# Designing a minibinder for a stress-response A/B barrel protein

Our target is a stress-response A/B barrel domain-containing protein from Nitriliruptor sp.

Target sequence: MGIEARRLLVKGGRRAPAPIGPEASRPYPNARAPATGRPGPAGRTDPDPKESDVIWHVVRFDCTEVDEETRQELEASMAALADLDEVAWLRVARDVEEPTITGLLTVFTDVEALTRYRVHPEHLPVVERIKALGIPTVRLDIATDDEPADLP

Starting binder: SPAIVAGFYRAQAALDRVDPSDARAVYEVMTAVSALRKRAKREDPATFERFSRGLERRIRRVAAYPYPYQ

Modelled complex:
Amino acid sequence: MGIEARRLLVKGGRRAPAPIGPEASRPYPNARAPATGRPGPAGRTDPDPKESDVIWHVVRFDCTEVDEETRQELEASMAALADLDEVAWLRVARDVEEPTITGLLTVFTDVEALTRYRVHPEHLPVVERIKALGIPTVRLDIATDDEPADLP
Amino acid sequence: SPAIVAGFYRAQAALDRVDPSDARAVYEVMTAVSALRKRAKREDPATFERFSRGLERRIRRVAAYPYPYQ
Repeated sequence: MGIEARRLLVKGGRRAPAPIGPEASRPYPNARAPATGRPGPAGRTDPDPKESDVIWHVVRFDCTEVDEETRQELEASMAALADLDEVAWLRVARDVEEPTITGLLTVFTDVEALTRYRVHPEHLPVVERIKALGIPTVRLDIATDDEPADLP
Repeated sequence: SPAIVAGFYRAQAALDRVDPSDARAVYEVMTAVSALRKRAKREDPATFERFSRGLERRIRRVAAYPYPYQ
């Protein structure tokens, strides 16, 4: 009775963070998004990303169960990925409110670079370590009309 | 350029045949595709444009494979 309402409020607040998949979260500075969005058969909201779109790749890692030494080694291996030709810009940092959360922000000049990064022989060992450590992850890939020259 | 056209047909076939779960093979195909597109955009922009939509669709299909990646 009253307990359910309390739990729903607590769970709802946490369970409805930016609930949406990429399509719902894209309205910001994407100036190239169709002005009205074509109302397709299923009411599509986003166009397919173009090959030339700049890609912002954002990953949230929940490192709650990872000891600090191992976490620092992992973060350093992520930071080293900035040296890959495929990566235009990269930052590894911890969340400002949740100290157990590590963020990785990686920018690619196009979809081809992202595709090569995903299978890059230096990236794969990092992915395998994250998997072996059982680190929960959430990923967001955003296509934008940024110019490569304007990237940080 | 006939050589660039032939290159694009080979790139399409390679993208169609590659096992998306084979990361090494995908990396090798994507590296070759990227080099061809860069060369074609410089040397034969008409052929680059002619093949762009078909290649972009194939690249997106390969890129959609759900690697455990970050």

Every structure and binding effect here is a computational prediction, not something measured at the bench.

## Trial 1

We begin with Met30→Leu and Tyr69→His in the binder. Met30, on helix 2, touches the target's Glu112, Thr115 and Arg116. Tyr69, in the tail, lies against the target's His57, Arg118 and Arg139 and hydrogen-bonds to Arg139 and Asp141.

With both applied, predicted binding is enhanced, and this becomes our working design. Leu30 keeps only the target's Arg116, and His69 only Arg139. The binder also shifts, letting its Tyr27 hydrogen-bond to the target's Glu86, which may offset those losses.

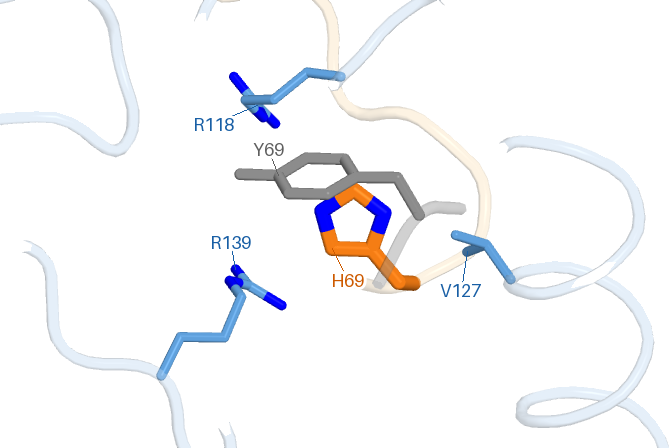
Tyr69→His overlaid near the target's Arg118, Val127 and Arg139, with the old side chain gray, the new orange and the target blue. Here and below, any dashes link polar atoms that lie close in one sampled model; a bond that most other predictions lack is treated as absent in the text.

## Trial 2

Next come Leu30→Thr, Ser34→Asn, Arg53→Met and His69→Asp. Leu30 touches the target's Arg116, Ser34 hydrogen-bonds to Glu112 and Arg116, and His69 meets Arg139. Arg53 has no steady partner.

If these are introduced, binding is expected to weaken sharply. No reliable pose emerges, so we cannot single out a cause.

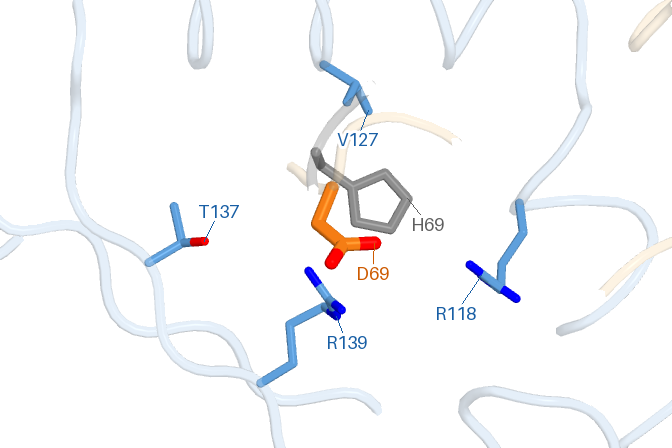
His69→Asp overlaid near the target's Arg118 and Arg139.

## Trial 3

Now take Arg24→Val and Ser52→Tyr. Arg24 rests on the target's Pro121, while Ser52, on helix 3, has no regular contact.

The predicted effect is a looser hold. Neither new residue engages the target, and the short valine may simply fail to reach the proline.

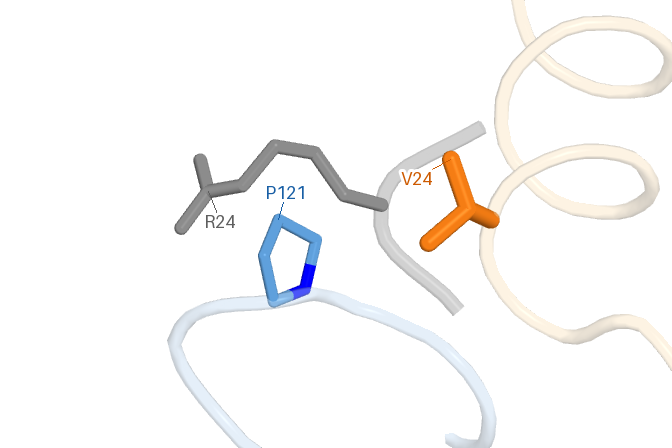
Arg24→Val beside the target's Pro121.

## Trial 4

Arg60→Trp replaces a helix 3 residue with no lasting target contact.

This is probably a worse binder. The tryptophan only grazes the target's Arg26, Pro27 and Tyr28, so its bulk seems to buy little as the pose shifts.

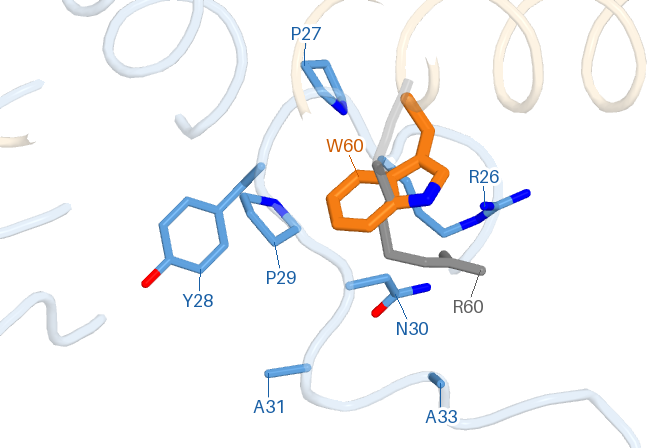
Arg60→Trp near the target's Arg26, Pro27 and Tyr28.

## Trial 5

Here we pair Tyr27→Met with Ala64→Val. Tyr27, on helix 2, hydrogen-bonds to the target's Glu86 and His120 and lies against Arg116, Val119 and Pro121. Ala64 has no steady partner.

Once these are made, the binder should grip far more loosely, by prediction, than the working design. It finds no dependable pose. Losing tyrosine's ring and hydroxyl is a plausible cause, though the valine could contribute.

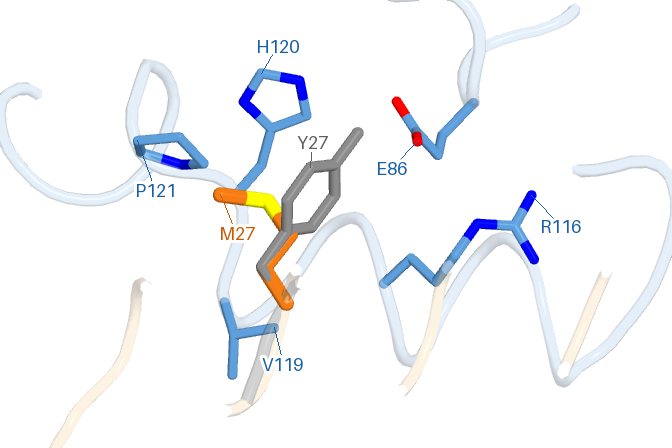
Tyr27→Met overlaid near the target's Glu86, Arg116 and His120.

## Trial 6

Consider Tyr27→Trp, Lys38→Phe, Ser52→Thr and Arg60→Tyr. Only Tyr27 has steady contacts, in the patch we just saw.

With these applied, predicted binding is reduced. Trp27 keeps the hydrogen bond to the target's Glu86 and most of the packing, but loses the bond to His120. Tyr60 reaches the target's Ala31, while Phe38 and Thr52 find no partner. A ring may preserve the pose, but we cannot apportion the decline.

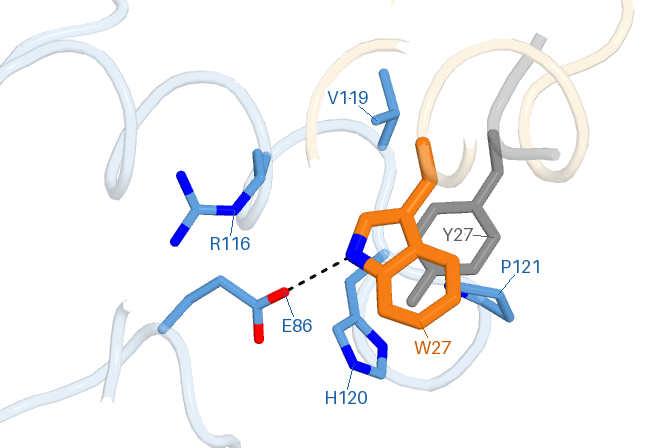
Tyr27→Trp among the target's Glu86, Val119 and His120.

## Trial 7

We turn to Leu30→Met and Ser52→Arg. Leu30 contacts the target's Arg116, and Ser52 has no stable contact.

If we introduce both, binding is predicted to weaken. Met30 now meets the target's Thr115, and Arg52 merely brushes Glu51. The binder moves and its Tyr27 stops packing against the target's Glu86, a loss either substitution could cause.

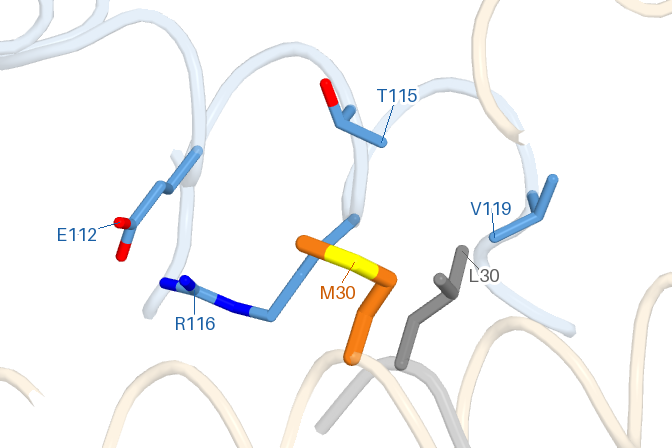
Leu30→Met near the target's Thr115 and Arg116.

## Trial 8

The substitutions are Tyr27→Ile, Thr31→His, Glu56→Asp and Arg60→Leu. Tyr27 occupies its patch by the target's Glu86, Thr31 skims Arg116, and the other two lack steady partners.

The modelled hold is much looser, with no credible pose. Isoleucine cannot supply tyrosine's side-chain hydrogen bonds, a likely factor among several changes.

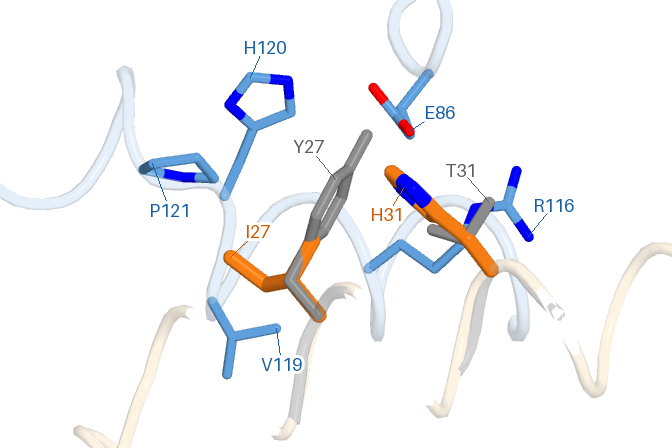
Tyr27→Ile and Thr31→His overlaid near the target's Glu86, Arg116 and His120.

## Trial 9

Lys38→Ala shortens a helix 2 side chain with no consistent target contact.

The prediction is a neutral change, so we keep the working design. Alanine finds no partner either, suggesting this position matters little. The binder's Gln70 picks up the target's His123 and Ile130 without evident benefit.

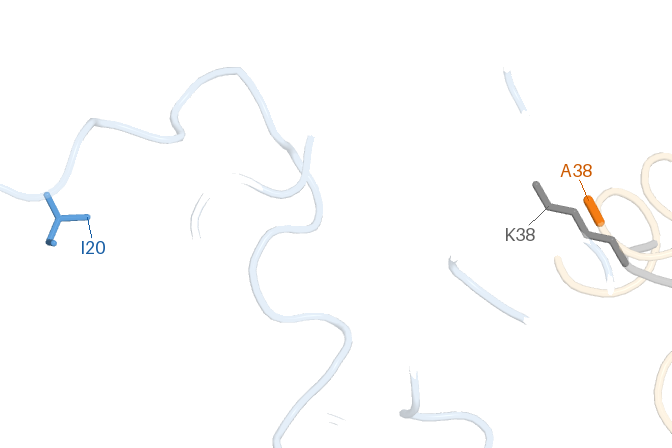
Lys38→Ala with the target's Ile20.

## Trial 10

Now we combine Ala23→Leu, Leu30→Phe, Arg37→Lys and His69→Asp. On helix 2, Ala23 grazes the target's Val119 and Leu124, Leu30 touches Arg116, and Arg37 forms a salt bridge with Glu112. In the tail, His69 meets the target's Arg139.

Once these are made, the computed grip is tighter, and we have a new working design. Leu23 settles against the target's Val119 and Leu124, Phe30 spans Glu112, Thr115 and Arg116, and Lys37 keeps the salt bridge. Asp69 pairs with the target's Arg118 and Arg139, despite the like charge of nearby Asp141.

Fuller hydrophobic packing and complementary charge both make sense, but neither is isolated. Asp69 also appeared in trial 2, so it cannot guarantee a gain.

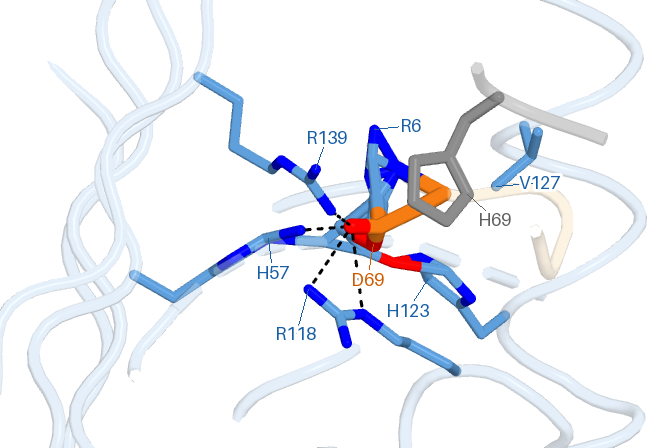
His69→Asp overlaid near the target's Arg118 and Arg139.

## Trial 11

Leu15→Met, on helix 1, comes with Ala35→Leu, on helix 2. Neither original residue steadily touches the target.

With this pair applied, modelled binding is reduced. The pose shifts, but neither replacement engages the target, and the contacts offer no explanation.

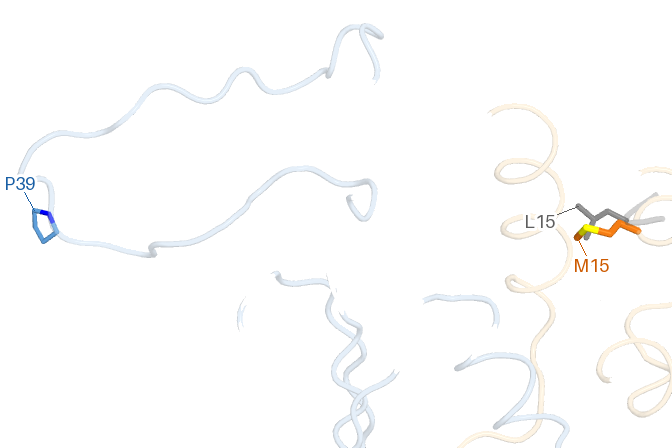
Leu15→Met with the target's Pro39.

## Trial 12

Next are Tyr27→Ser and Gln70→Glu. Tyr27 bonds to the target's Glu86 and covers Arg116, Val119 and His120. Gln70 touches the target's Phe61, Val127, Ile130 and Thr137, and hydrogen-bonds to Thr137 and, through backbone, to His57, Tyr117 and His123.

If both go in, binding is expected to weaken greatly. No trustworthy pose remains. Serine lacks tyrosine's reach, and glutamate brings charge to a largely hydrophobic patch, so either could be responsible.

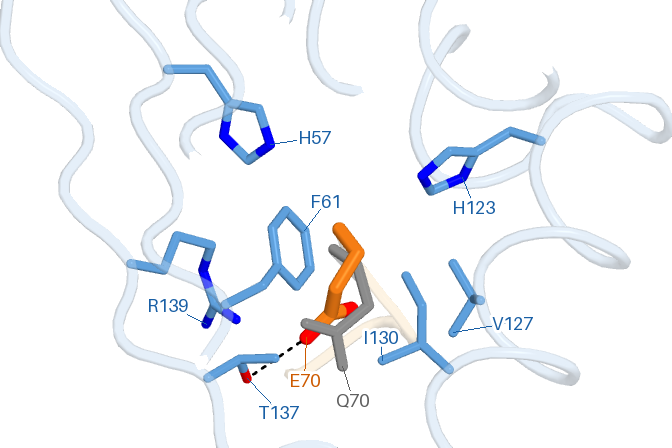
Gln70→Glu near the target's Phe61, Val127 and Ile130.

## Trial 13

Leu23→Lys alters the residue resting on the target's Val119 and Leu124.

The predicted hold is far looser. Lysine still touches both, but the binder adopts a different pose. This hydrophobic patch probably accommodates a charged group poorly.

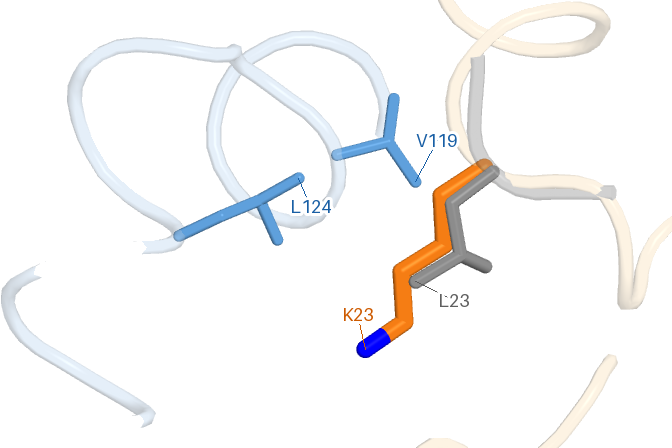
Leu23→Lys overlaid near the target's Val119 and Leu124.

## Trial 14

Take Arg10→Lys, Leu15→Ala, Phe30→Arg and Leu36→Asp. Only Phe30 steadily contacts the target, at Glu112, Thr115 and Arg116.

We probably get a much worse binder, and its pose is different. Arg30 hydrogen-bonds to the target's Thr115 but loses Glu112 and brings positive charge beside Arg116. Removing two leucines might also unsettle the binder's fold.

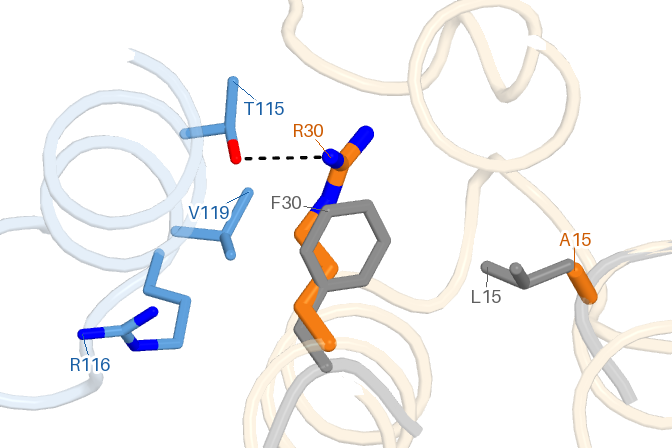
Phe30→Arg and Leu15→Ala overlaid, with the target's Thr115, Arg116 and Val119.

## Trial 15

Phe30→Met changes only the residue lying across the target's Glu112, Thr115 and Arg116.

Once it is made, the binder is predicted to grip more tightly, and we carry it forward as the working design. Met30 keeps those contacts and adds a backbone hydrogen bond with the target's Arg116, while the binder's Tyr67 reaches Thr115. A flexible side chain may fit better here. In trial 7, methionine had different neighbors and came with Arg52, so context may matter.

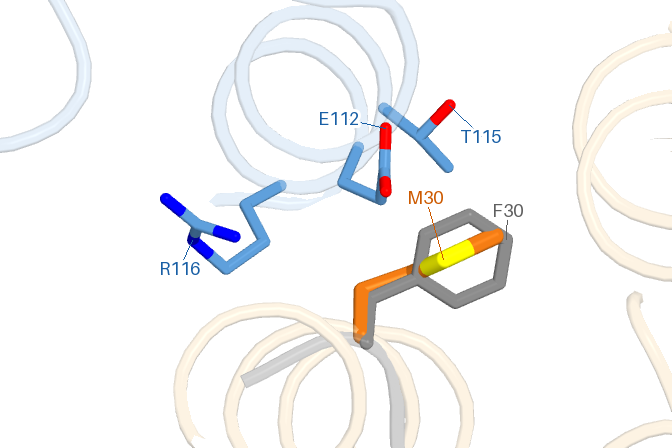
Phe30→Met against the target's Glu112, Thr115 and Arg116.

## Trial 16

Ile59→Arg replaces a helix 3 residue nestled against the target's Val111 and Glu112.

With it applied, predicted binding is greatly reduced. Arginine touches the target's Glu112 without forming a salt bridge and loses Val111. The binder's Met30 loses its new hydrogen bond, and its Lys41 loses a salt bridge to the target's Glu51. Despite a few gains elsewhere, compact hydrophobic packing seems the better fit.

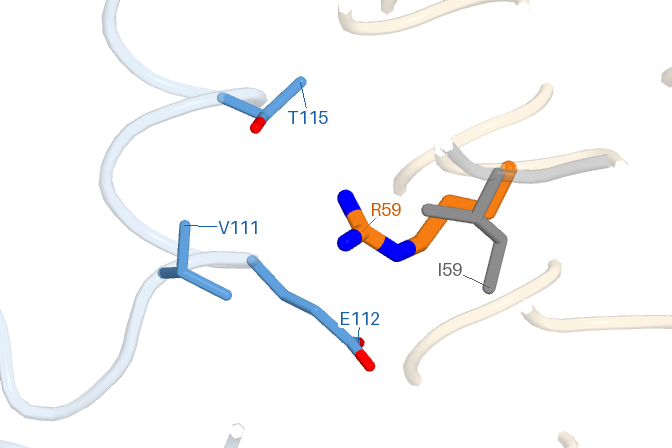
Ile59→Arg overlaid near the target's Val111 and Glu112.

## Trial 17

Tyr27→Asp, on its own, replaces the ring that bonds to the target's Glu86 and covers Arg116, Val119 and His120.

If it is introduced, computed binding weakens drastically, leaving no reliable pose. Aspartate likely gives up the packing while placing negative charge near the target's Glu86.

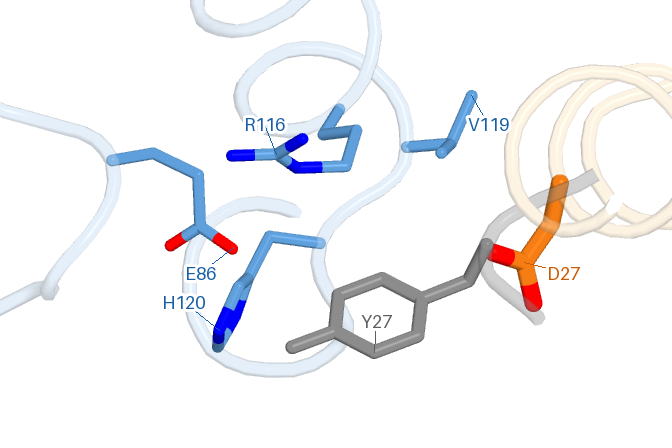
Tyr27→Asp near the target's Glu86, Arg116 and Val119.

## Trial 18

Tyr27→Arg is paired with Phe48→Tyr. Tyr27 holds those same contacts, and Phe48, on helix 3, lightly touches the target's Glu51.

The expected hold is much looser, with no convincing pose. Arginine might suit the target's Glu86 but could repel Arg116, and it lacks the ring. We cannot separate out Tyr48's effect.

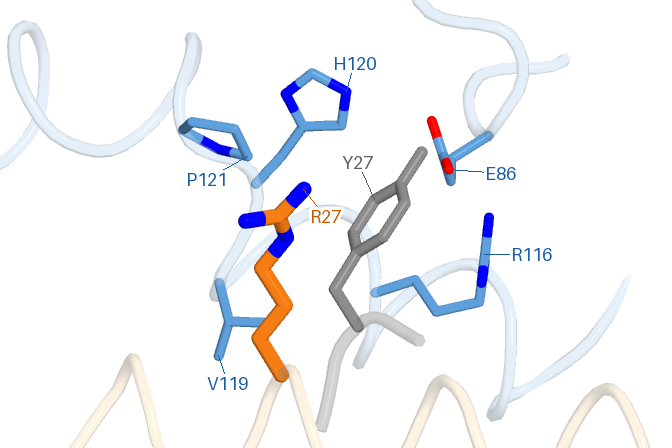
Tyr27→Arg near the target's Glu86, Arg116 and His120.

## Trial 19

Here we make Thr31→Asp, Pro68→Ala, Asp69→Ser and Gln70→Lys. Thr31 skims the target's Arg116. In the tail, Pro68 touches the target's Leu124, Asp69 engages Arg118 and Arg139, and Gln70 lies against Val127 and Ile130.

This is probably a far worse binder, and no dependable pose appears. Losing the tail's stiff proline and its charge pairing could both contribute.

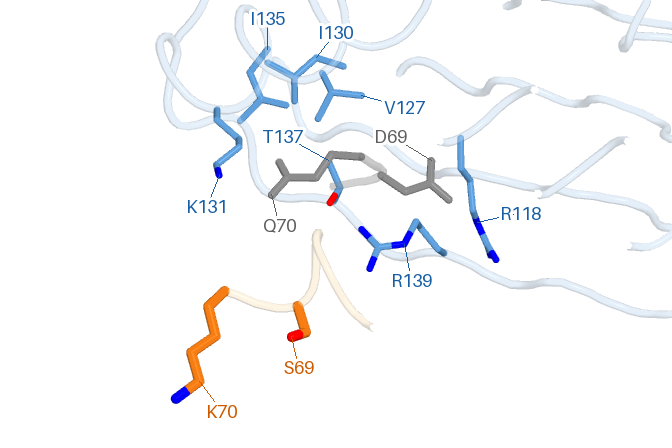
Gln70→Lys and Asp69→Ser overlaid near the target's Arg118, Ile130 and Arg139.

## What this target asks of a binder

The best design comes from trial 15, with a confidently modelled interface and far better predicted binding than the start. It carries Ala23→Leu, Arg37→Lys and Tyr69→Asp, with position 30 back at methionine.

Final binder: SPAIVAGFYRAQAALDRVDPSDLRAVYEVMTAVSALKKRAKREDPATFERFSRGLERRIRRVAAYPYPDQ

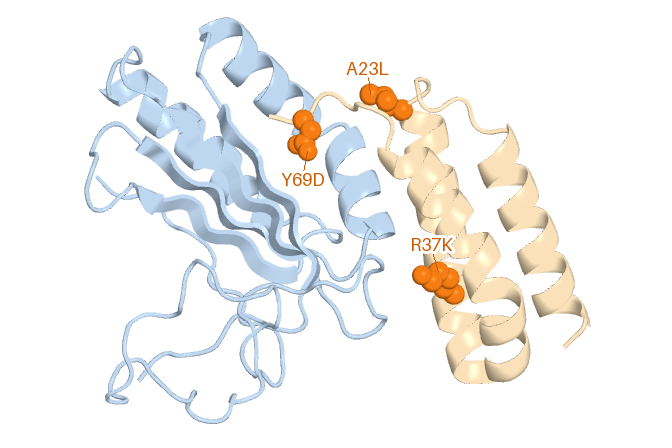
The final complex, with the target pale blue, the binder pale orange and side chains that differ from the start as orange spheres.

On the binder's helix 2, the predictions favor tyrosine at 27, packing by the target's Val119 and bonding to Glu86. Every variant replacing it fares worse, and only the tryptophan one retains a pose, though just aspartate is tested alone. They also favor hydrophobic residues at 23 and 26 by the target's Val119, and methionine over phenylalanine at 30. Ser34 bonds to the target's Arg116, while Lys37 and Lys41 complement Glu112 and Glu51.

On helix 3, the predictions favor isoleucine at 59, against the target's Val111. In the tail, they favor keeping Tyr67, Pro68 and Gln70 for packing, with Asp69 facing the target's Arg118 and Arg139, although this evidence comes from contacts and combined substitutions.

The predictions argue against removing the ring at 27, putting positive charge at 23 or 59, and adding bulk where the binder scarcely reaches the target.